Researcher: A methionine on a target helix, with a cysteine one turn along, lies against a leucine and two aromatic side chains of our 63-residue minibinder. The target is a bacterial acyl-CoA thioesterase.

Target: MFQFIRERQIGWGDLDSAGIVYYPRYYEWIDTTNHFMFDAIGLNHKMLLHCRHLQFPLVESRCTYIKPGRYMDKIRIISEIEEIGRKTITLKTRIVLAEDHSLLAEGMEKRICIDASDPEHLKAQDIPEDILTMLREKQMDCDKNIR

Starting binder: RPRPKPSMSPESKANYVALRLVNAKSREEARDYIDQAAEVAKEDPEAVREALGWAARYLLENR

Modeller: That is target Met47. The site also takes in the Gly42 loop and an acidic helix running from Glu129 to Glu137. All structures here are computed, so every effect on binding is a prediction. Each mutant is compared with the parent, the best design so far.

Researcher: With binder tyrosine 58 to tryptophan, does binding go down?

Modeller: No, predicted binding goes up. On the binder's third helix, Tyr58 rests against target Met47 and Cys51. Tryptophan keeps both and reaches Asn44 and Lys46, so its larger ring probably covers the patch better. This becomes the parent.

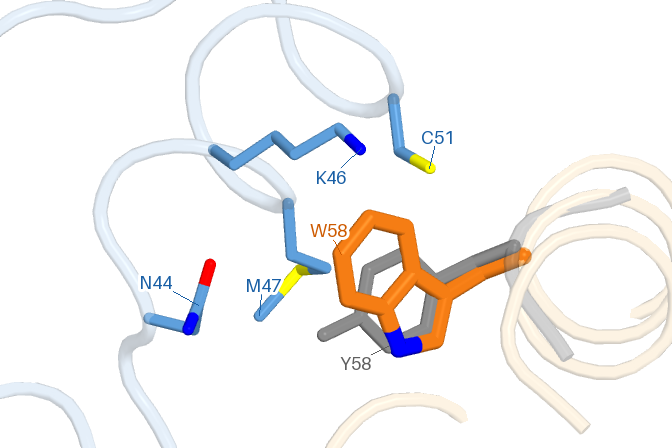
Tyrosine 58 to tryptophan, with the old side chain gray, the new one orange, and target Asn44, Lys46, Met47 and Cys51 blue. Dashes in these pictures mark polar contacts in a single prediction; the description keeps to bonds found in a majority of the models.

Researcher: Would lysine 5 to arginine, arginine 20 to phenylalanine and tryptophan 54 to tyrosine compromise the hold?

Modeller: Yes, severely, by prediction, and no reliable pose emerges. Phenylalanine cannot keep Arg20's salt bridge to target Glu137, and tyrosine offers Met47, Cys51 and Arg52 a smaller ring. Position 5, near target Arg136 in the parent, stays positive. The blame cannot be divided.

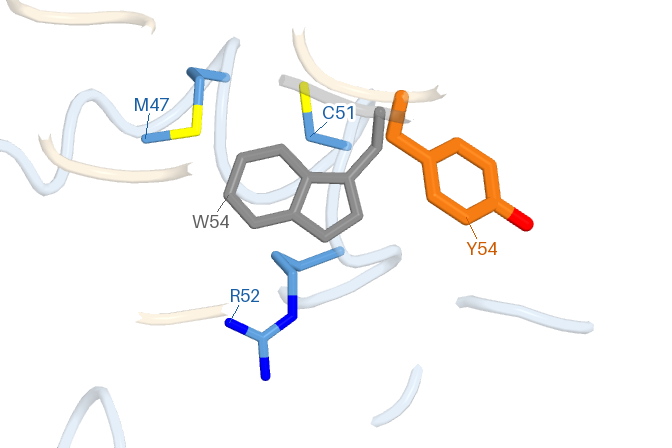
Tryptophan 54 to tyrosine, with target Met47, Cys51 and Arg52.

Researcher: Claim: serine 9 to lysine makes a better binder. Agree?

Modeller: Disagree; it is predicted to be about equal. Either side chain in this loop only grazes target Glu129. Binder Ser12 gains a hydrogen bond to that glutamate, without evident benefit. The parent stays.

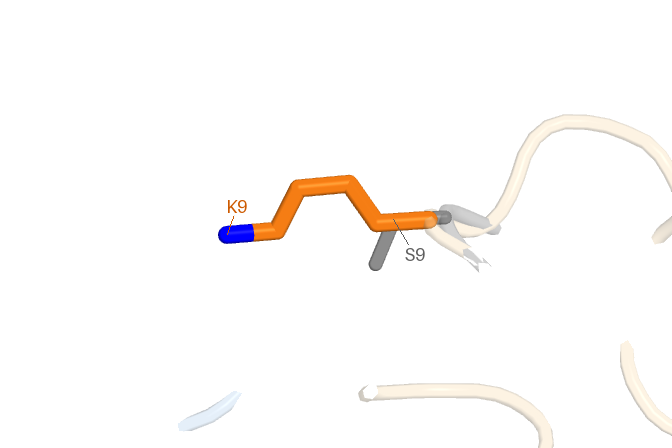
Serine 9 to lysine, with no target residue close enough to draw.

Researcher: After tryptophan 58 to threonine, does binding fall?

Modeller: Yes, predicted binding falls sharply. Threonine keeps target Met47 but loses Asn44, Lys46 and Cys51. It is probably too short to span the patch.

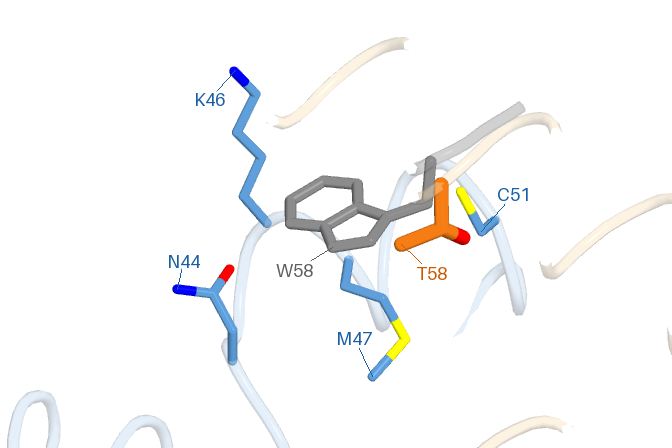
Tryptophan 58 to threonine, with target Asn44, Lys46, Met47 and Cys51.

Researcher: Would methionine 8 to aspartate, tyrosine 16 to phenylalanine and asparagine 23 to tyrosine loosen the hold?

Modeller: Yes, the modelled hold is far weaker, with no trustworthy pose. Aspartate puts negative charge where Met8 meets target Glu129. Phenylalanine lacks the hydroxyl that bonds to target Glu137, and tyrosine replaces the amide that bonds to Gly42's backbone. Any could contribute.

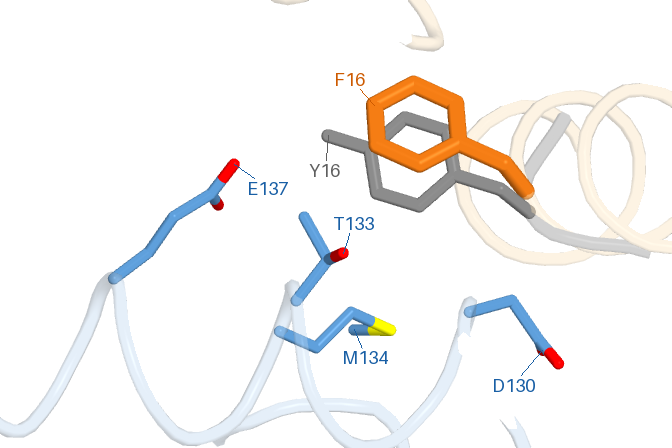
Tyrosine 16 to phenylalanine, with target Asp130, Thr133, Met134 and Glu137.

Researcher: Claim: methionine 8 to lysine improves on the parent.

Modeller: Disagree; predicted binding is much worse. Methionine lies against target Glu129 and Thr133. Lysine still meets Glu129 and even hydrogen-bonds to Thr133, so the contacts don't explain the size of the loss. Perhaps this spot prefers an uncharged side chain.

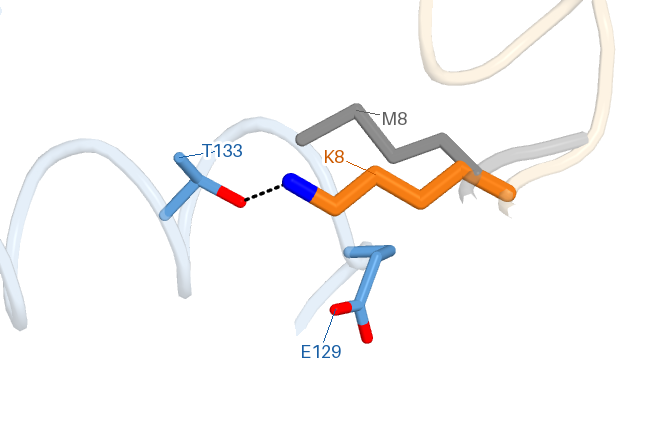
Methionine 8 to lysine, with target Glu129 and Thr133.

Researcher: With serine 9 to lysine, valine 17 to isoleucine and arginine 20 to lysine, does binding drop?

Modeller: No, it is predicted to rise, and all three carry forward. Lys20, like arginine, lies on target Met134 and pairs with Glu137. Lys9 still skims Glu129, and position 17 has no lasting target contact. Nearby, binder Pro2 reaches Glu137, Ser12 meets Glu129, and Met8 trades Thr133 for Asp130. Lys9 alone made little difference earlier, but no single replacement can take the credit.

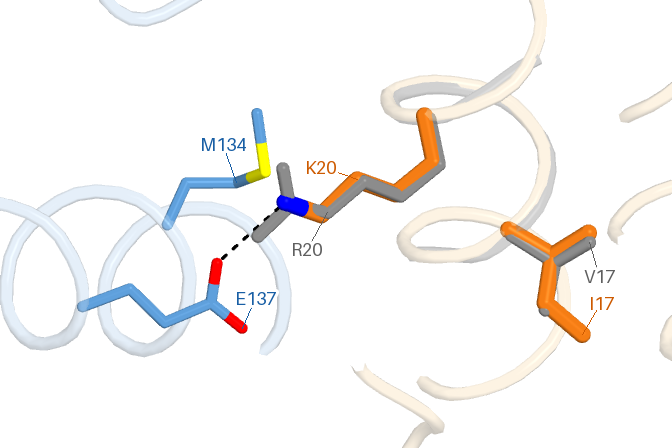
Arginine 20 to lysine and valine 17 to isoleucine, with target Met134 and Glu137.

Researcher: Would tyrosine 16 to histidine, leucine 19 to phenylalanine and asparagine 62 to serine compromise the hold?

Modeller: Yes, the predicted loss is large and the pose becomes uncertain. In the parent, Tyr16 lies along the target's acidic helix, while Leu19 sits among Leu43, Met47, Asp130 and Met134. A shorter ring at 16 or a bulkier one at 19 may spoil that fit. Asn62 only brushes target Lys46, making it a less likely cause.

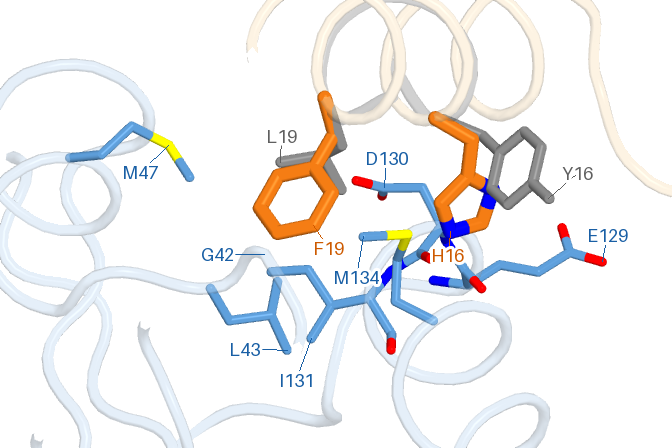
Leucine 19 to phenylalanine and tyrosine 16 to histidine, laid onto the parent's pose, with target residues including Leu43, Met47, Asp130 and Met134.

Researcher: Claim: asparagine 23 to aspartate binds better.

Modeller: Disagree; it is predicted to bind worse. Aspartate still touches target Gly42 but loses the hydrogen bond to its backbone. Asparagine's amide can donate to a backbone carbonyl, whereas a carboxylate cannot, which likely explains the loss.

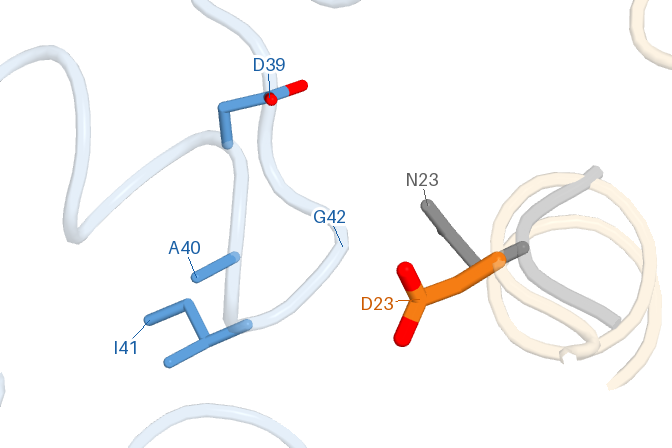
Asparagine 23 to aspartate, with target Asp39, Ala40, Ile41 and Gly42.

Researcher: After asparagine 15 to methionine, does binding go down?

Modeller: Yes, computed binding goes down a long way. Both side chains touch target Arg52 and Asp130, so the contacts give no explanation. A small polar amide may simply sit better between those charges.

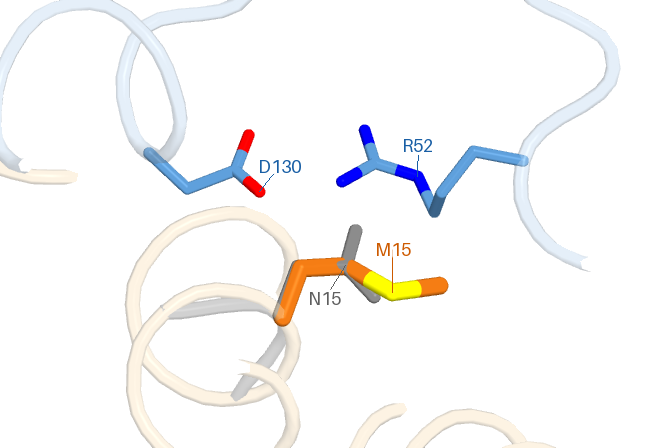
Asparagine 15 to methionine, with target Arg52 and Asp130.

Researcher: Would proline 2 to arginine, asparagine 15 to tyrosine and tryptophan 58 to tyrosine weaken the hold?

Modeller: Yes, it is expected to weaken greatly, and the binder docks differently. Position 2 leaves target Glu137. Tyr15 moves from Arg52 and Asp130 to Lys46, Met47 and His50, while Tyr58 ends up at Ile41 and Gly42. A ring at 15 may not fit the original pose, though that is not isolated here.

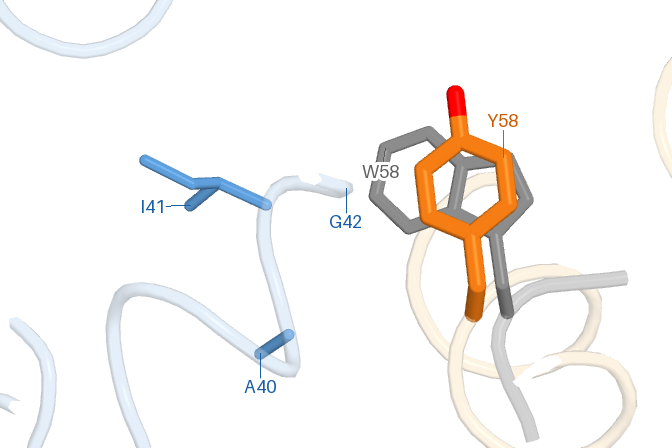
Tryptophan 58 to tyrosine, with the old binder laid onto the new pose, near target Ala40, Ile41 and Gly42.

Researcher: Claim: methionine 8 to tryptophan, asparagine 15 to methionine and tryptophan 58 to tyrosine together beat the parent.

Modeller: Disagree; predicted binding is far worse, without a dependable pose. Met15 was already costly alone, and Tyr58 undoes an earlier gain. The effect of a bulky ring where Met8 meets target Glu129 and Asp130 cannot be separated from those.

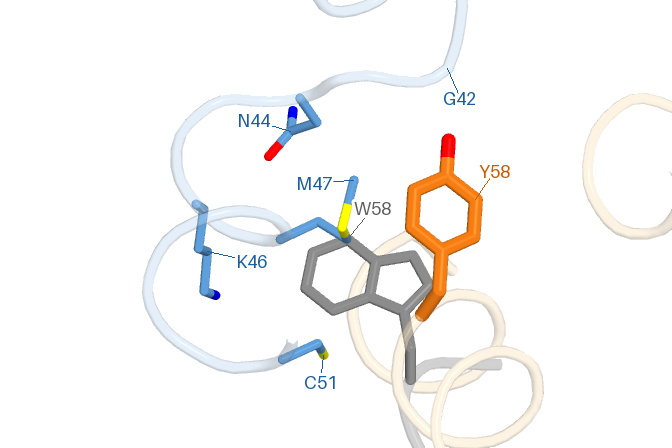
Tryptophan 58 to tyrosine, with target Gly42, Asn44, Lys46, Met47 and Cys51.

Researcher: With leucine 19 to tyrosine, lysine 20 to tyrosine and asparagine 23 to leucine, does binding decline?

Modeller: Yes, it declines in the model, and the pose shifts. Tyr19 leaves target Met134 for the area around Cys51 and takes over the bond to Gly42's backbone, which Leu23 cannot make. Tyr20 bonds to target Asp130, but the Glu137 salt bridge is gone, and binder Met8 loses its contacts. The new hydrogen bonds apparently do not compensate.

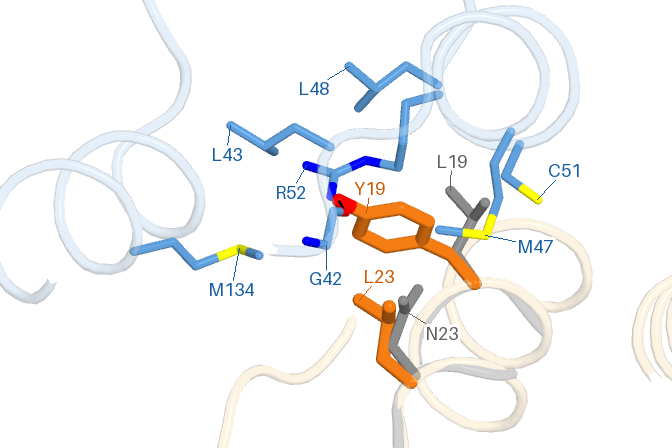
Leucine 19 to tyrosine and asparagine 23 to leucine, with the old binder laid onto the new pose, and target residues including Gly42, Met47, Cys51 and Met134.

Researcher: Would alanine 56 to glycine compromise the hold?

Modeller: Unlikely; the predicted hold stays about the same. Neither residue at this third-helix position makes lasting contact with the target. The parent keeps alanine.

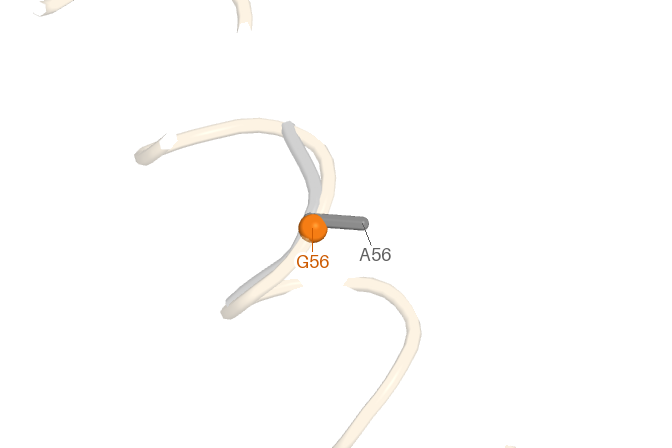
Alanine 56 to glycine, with no target residue close enough to draw.

Researcher: Claim: serine 12 to aspartate, lysine 20 to arginine and tryptophan 58 to tyrosine make a better binder.

Modeller: Disagree; modelled binding is worse. Asp12 loses serine's hydrogen bond to target Glu129 and brings negative charge near Asp130. Tyr58 gives up target Lys46, while Arg20 keeps the Glu137 salt bridge. Repulsion and the smaller ring are both plausible causes.

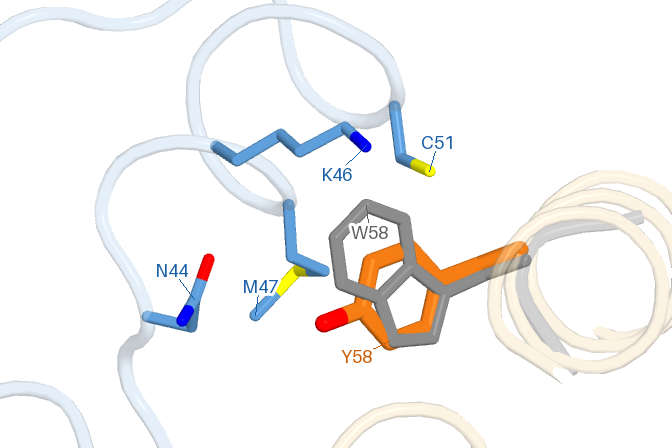
Tryptophan 58 to tyrosine, with target Asn44, Lys46, Met47 and Cys51.

Researcher: After alanine 18 to glycine, leucine 59 to isoleucine and leucine 60 to arginine, does binding go down?

Modeller: No, predicted binding goes up, and all three are kept. None has a steady target contact, before or after. Binder Val22 now reaches target Met47 and Trp58 reaches His50, while Leu19 loses Leu43. The helices may settle a little differently, but the responsible replacement is unknown.

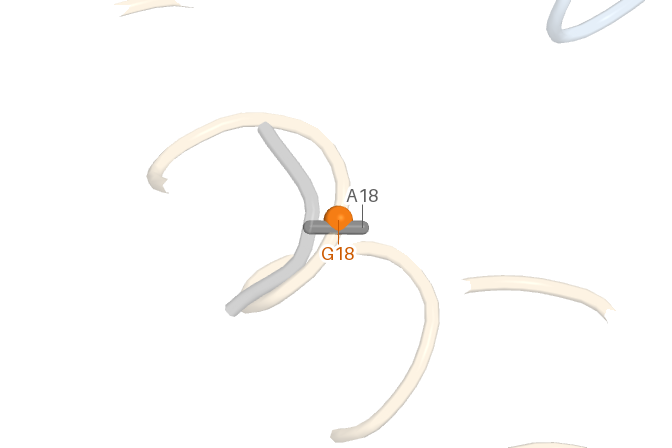
Alanine 18 to glycine, with no target residue close enough to draw.

Researcher: Which design is best overall?

Modeller: That last mutant, which has a confidently modelled interface and is predicted to bind far better than the start. It carries Lys9, Ile17, Gly18, Lys20, Trp58, Ile59 and Arg60.

Final binder: RPRPKPSMKPESKANYIGLKLVNAKSREEARDYIDQAAEVAKEDPEAVREALGWAARWIRENR

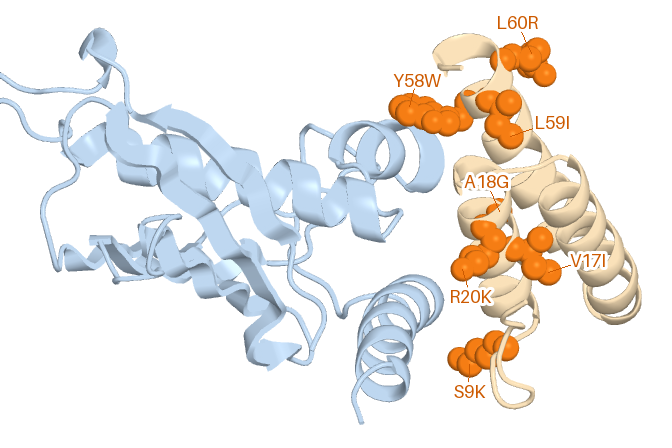
The final complex, with the target pale blue, the binder pale orange, and side chains that differ from the start as orange spheres.

Researcher: What does this target want from a binder?

Modeller: The predictions favor broad rings against the target helix bearing Met47 and Cys51, most clearly tryptophan at binder position 58. They favor asparagine at 15 between target Arg52 and Asp130, a hydrogen-bond donor at 23 for Gly42's backbone, and methionine over lysine at 8.

Other preferences rest on combined replacements and are less certain: Trp54 against target Cys51 and Arg52, Leu19 between Met47 and Met134, and both Tyr16's hydroxyl and a positive charge at 20 for Glu137.

The predictions argue against shrinking position 58, putting larger, greasier side chains at 15, or placing acids beside the Gly42 loop and, probably, the acidic helix. An added hydrogen bond does not guarantee a gain, and positions outside the interface can still matter.